Side-chain swaps in a nanobody against a pentapeptide repeat protein

The target is a pentapeptide repeat-containing protein from Actinomycetes.

Target sequence: MAPHRQTFVDCLLRDVDFAGAALTGVSFPGTTLDGVDFTKATLTRVDLSEATALGITSGVAALKGATISTPQLLDIAPALAQHIGLTVKDA

Starting nanobody, numbered sequentially: QVKLQESGGGLVQPGGSLRLSCASSVPIRSFDGFGWYRQAPGKQRELVAGILGEDHALYADSVKGRFTISRDDAKNTVFLQMNSLTTEDTAVYYCNANTFRGDDLYTYWGQGTQVTVSS

Predicted complex (target, then binder):
């Protein structure tokens, strides 16, 4: 699969599966990710910082080397915790 | 000047099929990616299906197995075959294409075509 330069502008990505995609330099300006699965995707130099929300359900390991904003860290914290095997207890 | 023109929308009963076309005024090999998006009233425009590069298709789970995106480079056209339609598929459908010139992104949208699924 050749690397693809792609952007998703001002839209909603709901329950989209990027399995098998090889993406270089993809960005999501003004775009909401809701239920996105990056499992088995290959992402290179991905900048997520302009996305409106990062609802990533699976495949956070594929985000190695990606750029996120500080507020987005909270968006992906549950997925990161699950990935490394943390047990998170709500009140 | 790049222009995208959608066609093939209309009124269809649940369980029916439609095929949308997006004709490009320039060779579609010149684009880096294509997408079909839909927008229902009061909702955000959402991705339905996309093509990355020449051959990698993406689908929203809500349409997977029912919709197929394809391209015909000789006709400069991208298609969306929609089968087993339900009322939840009612929306204006938009064709989108992206290209890069150097590091600059250029994004093109069609005007939209209405799909209405109603008994």
């Amino acid at each position: 699969m050749a690397p693809h330069r792609q952007t998703f502008v001002d839209c909603l990505l709901r329950d989209v599966d990027f399995a098998g995609a090889a993406l270089t330099g993809v960005s999501f300006p003004g775009t909401t990710l809701d239920g996105v699965d990056f499992t088995k995707a290959t992402l290179t130099r991905v900048d997520l910082s302009e996305a409106t929300a990062l609802g990533i359900t699976s495949g956070v390991a594929a985000l190695k080397g990606a750029t996120i904003s500080t507020p987005q860290l909270l968006d992906i914290a549950p997925a990161l915790a699950q990935h490394i095997g943390l047990t998170v207890k709500d009140a | 000047q790049v222009k995208l023109q959608e066609s093939g929308g209309g009124l269809v009963q649940p369980g029916g099929s439609l095929r949308l076309s997006c004709a490009s005024s320039v060779p579609i090999r010149s684009f880096d990616g294509f997408g079909w998006y839909r927008q229902a009233p009061g909702k955000q425009r959402e991705l339905v299906a996309g093509i990355l590069g020449e051959d990698h298709a993406l689908y929203a789970d809500s349409v997977k197995g029912r919709f197929t995106i394809s391209r015909d480079d000789a006709k400069n056209t991208v298609f969306l075959q929609m089968n087993s339609l339900t009322t939840e598929d009612t929306a204006v459908y938009y064709c989108n294409a992206n290209t890069f010139r150097g590091d600059d992104l250029y994004t093109y949208w069609g005007q939209g075509t209405q799909v209405t699924v109603s008994s």

Every structure and binding effect described here is a computed prediction, not a measurement.

Candidate 1. L105Q replaces the binder's CDR3 leucine, which rests against target Thr7. Predicted affinity turns out essentially unchanged, so the swap is dropped. Gln105 still meets Thr7, suggesting that a polar side chain of similar reach can serve, although binder contacts with target Gly20 and Arg5 disappear elsewhere.

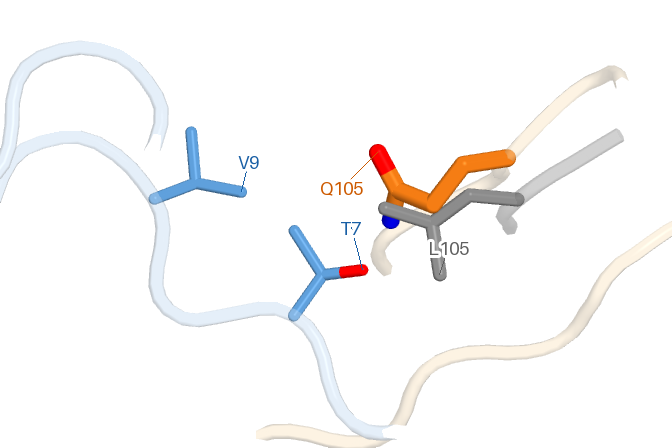
L105Q near target Thr7 and Val9, with the old side chain gray, the new one orange and target residues blue. Only one of the repeated predictions is pictured each time, with dashes for its possible hydrogen bonds; the text counts only contacts that most of the models share.

Candidate 2. L58N and F100V alter a CDR2 contact with target Phe18 and a CDR3 contact with target Arg5. The pair is expected to weaken binding greatly and is discarded. No reliable pose emerges. Polar asparagine may suit the Phe18 ring poorly, but either swap could be responsible.

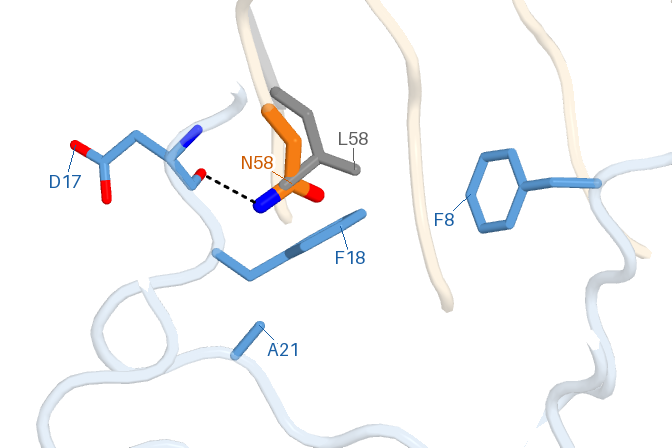
L58N with target Phe8, Asp17, Phe18 and Ala21.

Candidate 3. N98A removes a CDR3 amide that hydrogen-bonds to the backbone of target Thr7. Modelled affinity stands far below that of the parent sequence, and Asn98 stays. The binder cannot be placed with confidence, plausibly because alanine's methyl group cannot supply that bond.

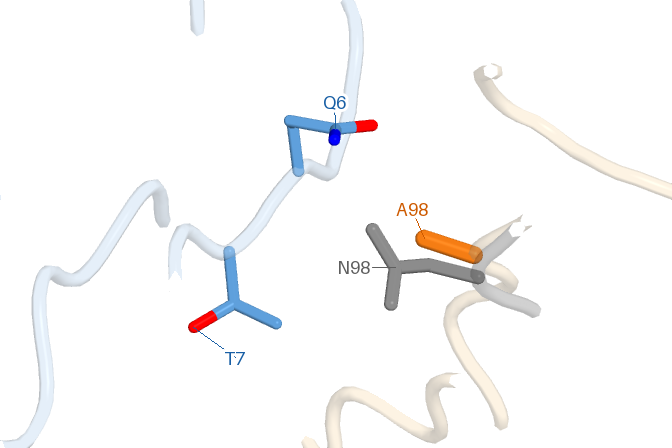
N98A overlaid on the earlier pose, beside target Gln6 and Thr7.

Candidate 4. G53L changes a CDR2 glycine whose backbone bonds to target His4, while N98L replaces the amide bonded to Thr7. The prediction flags a possible large affinity loss, and neither is kept. The pose is uncertain. Leucine cannot make the side-chain bond at 98 and may crowd position 53, though these effects are not separated.

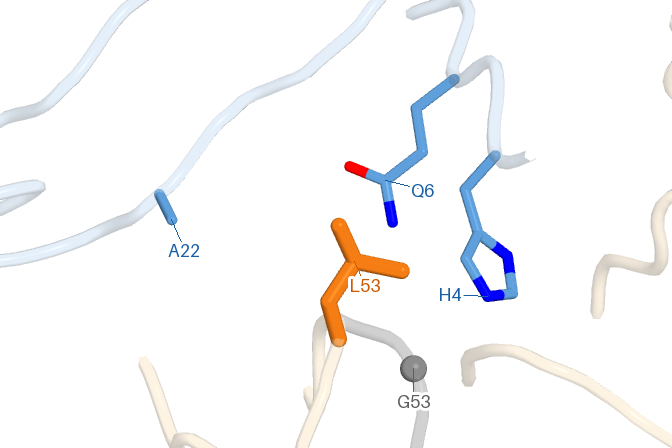
G53L with target His4, Gln6 and Ala22.

Candidate 5. L52E replaces a CDR2 leucine touching target His4, Gln6 and Leu23, and L105F enlarges the residue against Thr7. Together they likely make a much looser binder, so the parent sequence is retained. No dependable complex is found. A charge beside Leu23 or a bulky ring beside Thr7 could each be costly.

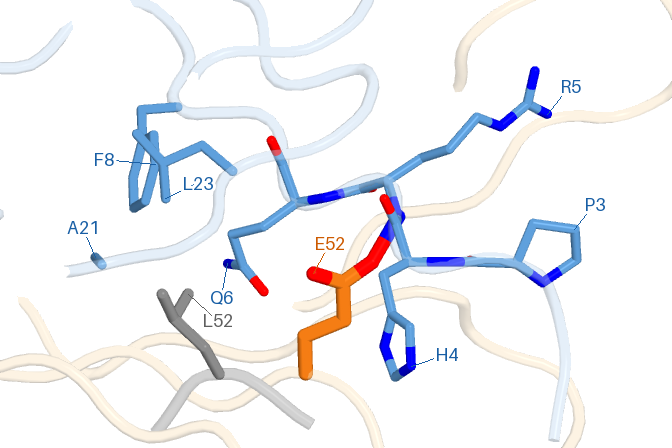
L52E among target residues including His4, Gln6 and Leu23.

Candidate 6. F100Q exchanges the CDR3 ring lying against target Arg5 for an amide. The swap is predicted to be affinity-enhancing and enters the parent sequence. Gln100 only grazes Arg5, while binder Gln44 loses its packing against Cys11 and Gly102 its bond to Arg5. These contacts do not explain the gain.

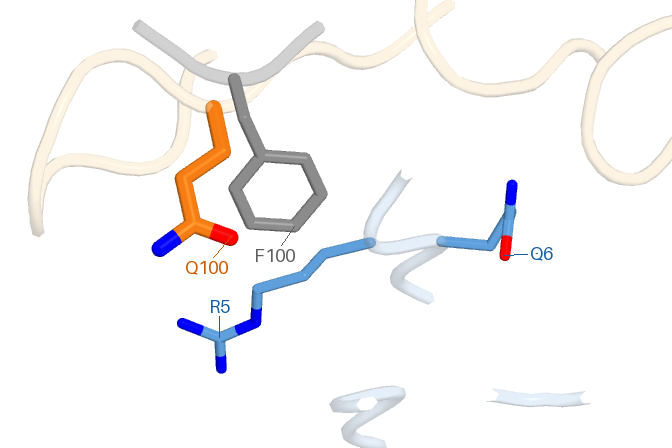
F100Q beside target Arg5 and Gln6.

Candidate 7. L58I moves the branch point of the binder side chain against target Phe18. Computed affinity turns out about the same, and Leu58 remains. Isoleucine reaches both Phe8 and Phe18, while binder Leu52 loses Leu23. Either aliphatic residue appears to suit this aromatic patch.

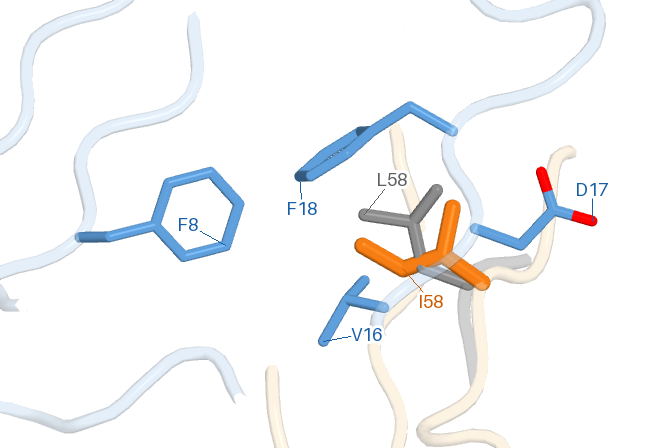
L58I with target Phe8, Val16, Asp17 and Phe18.

Candidate 8. E54S changes a CDR2 residue with no persistent target contact, and Q100V replaces the glutamine grazing target Arg5. The pair is expected to weaken binding and is set aside. Ser54 brushes His4 and Val100 rests on Arg5, but binder His56 loses Gly20. Closer packing on Arg5 seems insufficient, though neither swap can be blamed individually.

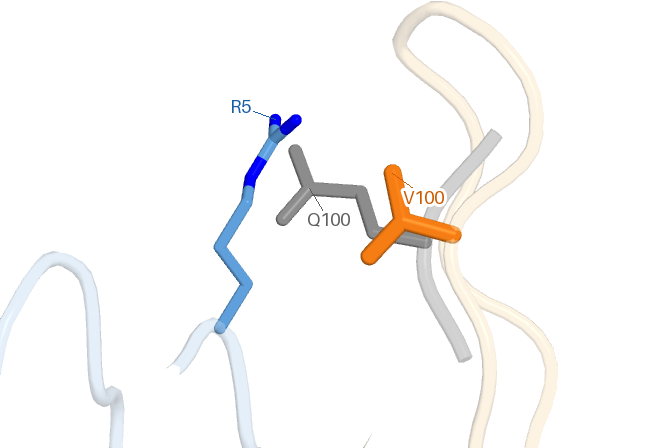
Q100V beside target Arg5.

Candidate 9. F31L and F34G shrink the binder's CDR1 phenylalanines, neither of which touches the target consistently. Predicted affinity stands above that of the parent sequence, and both are carried forward. Leu31 just reaches target His4, and Gly34 skims Gln6. Such faint contacts explain little; removing bulk may let the loop settle differently.

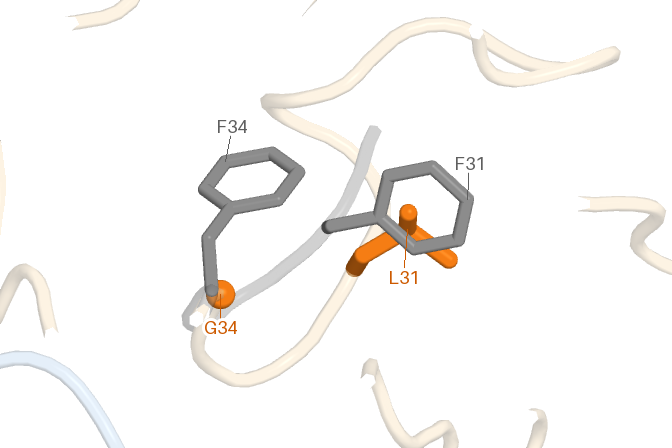
F34G and F31L, with no target residue near enough to be drawn.

Candidate 10. L58I returns at the contact with target Phe18, now with N98Q, which lengthens the amide bonded to the Thr7 backbone. The prediction suggests little effect on affinity, so neither is adopted. Ile58 again touches Phe8 and Phe18, and binder Tyr59 gains a backbone bond with Asp17. Gln98 keeps the Thr7 bond and also leans on that residue, so preserving the amide may be why it is tolerated.

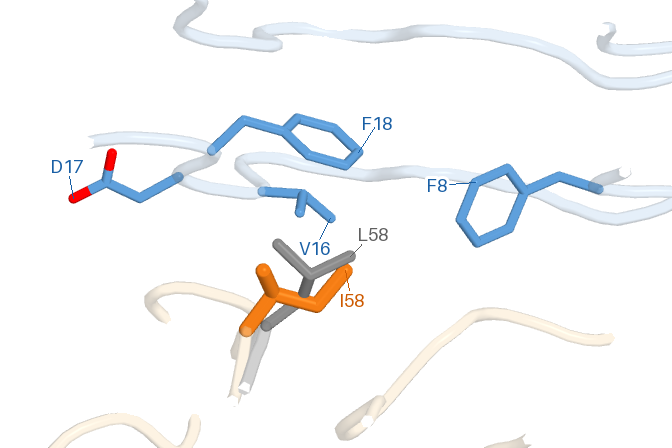
L58I with target Phe8, Val16, Asp17 and Phe18.

Candidate 11. D32L replaces a CDR1 aspartate lightly touching target His4, Arg5 and Gln6, and G53R replaces a glycine now only brushing His4. The result is likely a far looser binder, and both are dropped. Its placement is unreliable. Losing an acid and adding a bulky base near Arg5 could both be unfavorable.

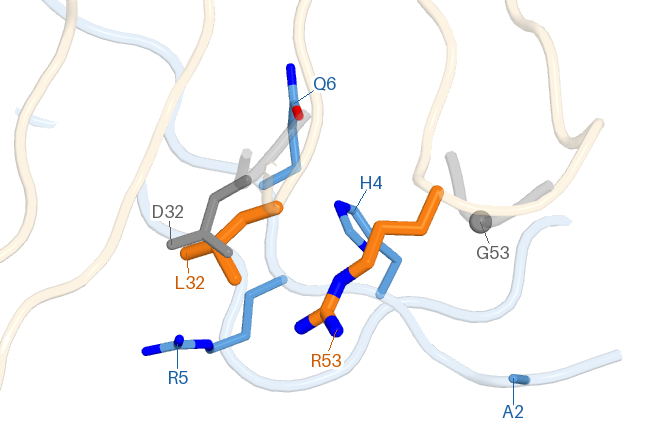
D32L and G53R overlaid on the earlier pose, near target His4, Arg5 and Gln6.

Candidate 12. G33S adds a side chain where CDR1 skims target His4, Arg5 and Gln6, while Q100V removes a glutamine that now hydrogen-bonds to Arg5. The pair is modelled as strongly affinity-reducing and is not kept. Ser33 makes only glancing contact with Arg5, Gln6 and Thr7. Val100 touches Arg5 but cannot replace the bond, which may contribute to the loss.

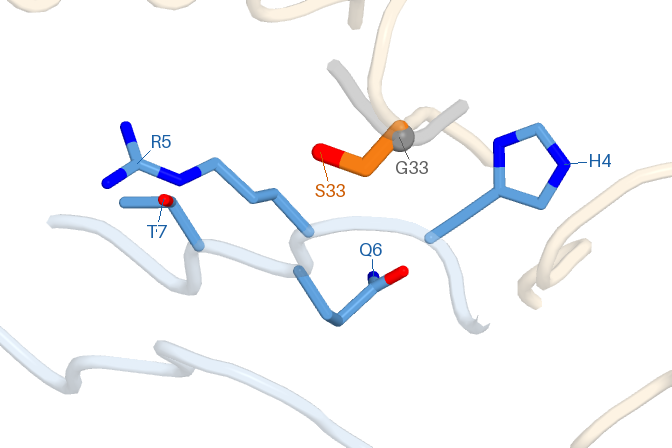
G33S with target His4, Arg5, Gln6 and Thr7.

Candidate 13. G33Y places a ring at that same lightly touching CDR1 glycine, and N98Q extends the amide bonded to target Thr7. Predicted affinity turns out higher, and both join the parent sequence. Tyr33 lies against Gln6 and Phe8, while Gln98 bonds to and rests on Thr7. Binder Asp32 gains packing and a hydrogen bond with His4, plus a backbone bond to Gln6. The ring may fill unused space, but without a test of G33Y alone, the credit belongs to the pair.

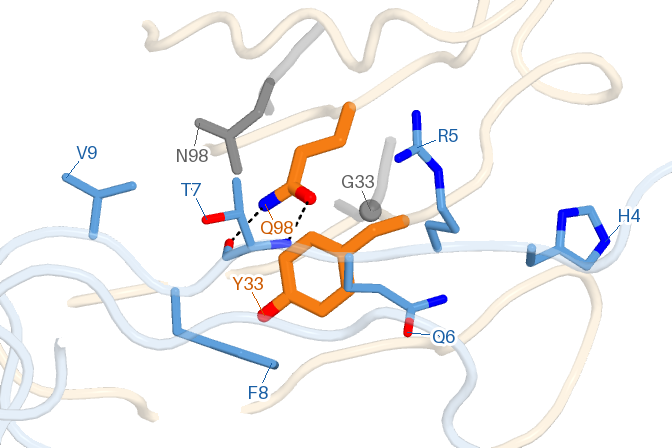
G33Y and N98Q along the target stretch from His4 to Val9.

Candidate 14. L58N changes the leucine against target Phe18, and Q100V replaces a glutamine now bonded to both Arg5 and the Pro3 backbone. They are expected to weaken binding sharply and are discarded. As in candidate 2, no trustworthy pose results. Trading away both a hydrophobic contact and polar bonds is a plausible cause.

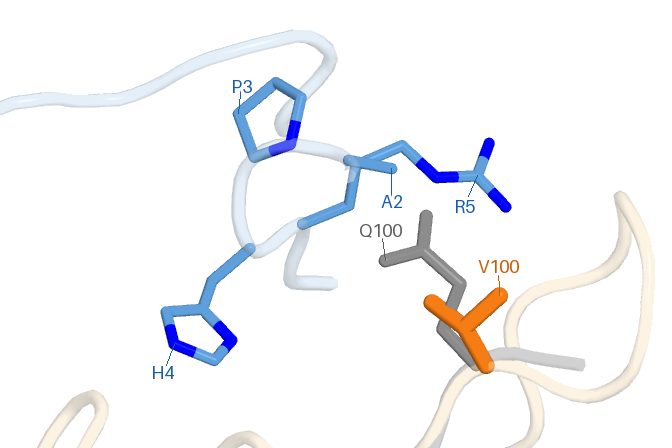
Q100V overlaid on the earlier pose, with target Ala2, Pro3, His4 and Arg5.

Candidate 15. Q98Y substitutes an aromatic ring for the binder amide that bonds to and rests on target Thr7. Computed affinity stands far below that of the parent sequence, so Gln98 stays. The binding geometry is unresolved. Tyrosine can form hydrogen bonds, but is probably too long and rigid to reproduce this one.

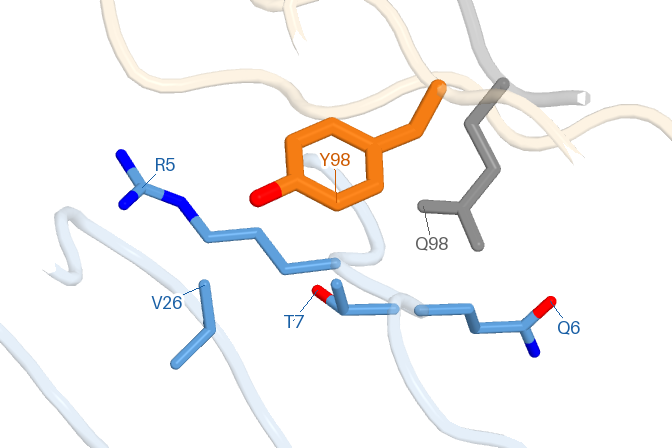
Q98Y with target Arg5, Gln6, Thr7 and Val26.

Candidate 16. L105T shortens the CDR3 leucine, which now spans target Arg5, Gln6 and Thr7. The prediction flags a possible large affinity loss, and Leu105 is retained. Thr105 scarcely reaches Thr7, and binder Asp32 loses its hold on His4. Binder Gln100 and Gly102 gain bonds to Arg5, and Leu52 meets His4, apparently without compensating. Since glutamine was tolerated earlier, reach may matter more here than hydrophobicity.

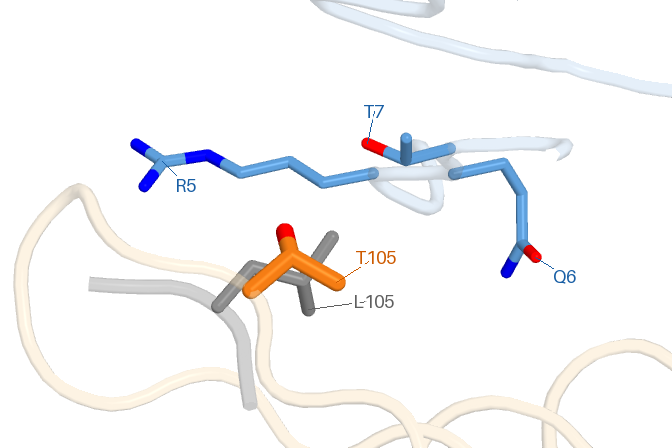
L105T with target Arg5, Gln6 and Thr7.

Candidate 13 is the best design overall, carrying F31L, G33Y, F34G, N98Q and F100Q. It is predicted to bind far better than the starting nanobody, with a confidently modelled interface.

Final sequence: QVKLQESGGGLVQPGGSLRLSCASSVPIRSLDYGGWYRQAPGKQRELVAGILGEDHALYADSVKGRFTISRDDAKNTVFLQMNSLTTEDTAVYYCNAQTQRGDDLYTYWGQGTQVTVSS

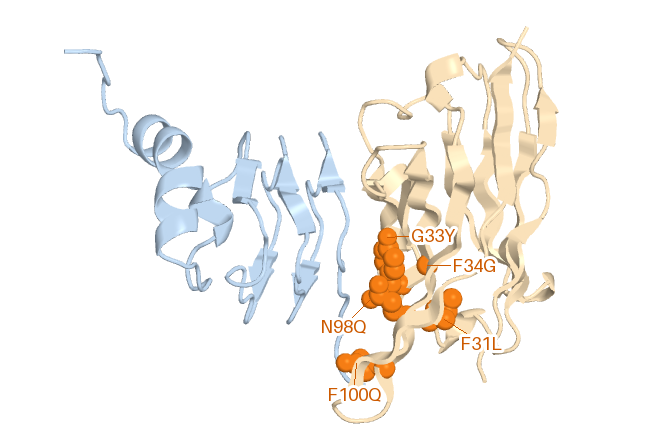
The final complex, with the target pale blue, the binder pale orange and side chains that differ from the start as orange spheres.

Along the target's Pro3 to Phe8 stretch, the predictions favor hydrogen bonding backed by packing. Binder position 98 suits an amide, Asn or Gln, directed at the Thr7 backbone, and position 100 suits Gln beside Pro3 and Arg5. Position 105 appears to need leucine-like reach. The favored CDR1 combines Asp32 at His4, Tyr33 against Gln6 and Phe8, and reduced bulk at 31 and 34. In CDR2, Leu or Ile at 58 covers Phe18, with Leu52 against Leu23 and His56 against Gly20 and Ala21.

The framework, never varied here, carries the rest of the modelled interface. Binder Tyr37 and Gln44 meet target Cys11, Arg45 and Leu47 pair with the Leu12 backbone, and Asp61 pairs with that of Asp15. Binder Glu46 and Lys64 form salt bridges with target Arg14 and Asp17, respectively.

The predictions most clearly disfavor Ala or Tyr at 98 and Thr at 105, each tested alone. Val100 accompanies a predicted loss every time it appears, though always with another swap. Asn58, Glu52, Leu32, Ser33, Ser54, Leu98, Phe105 and large residues at 53 also appear only in unfavorable pairs, so they warrant caution while their individual effects remain unknown.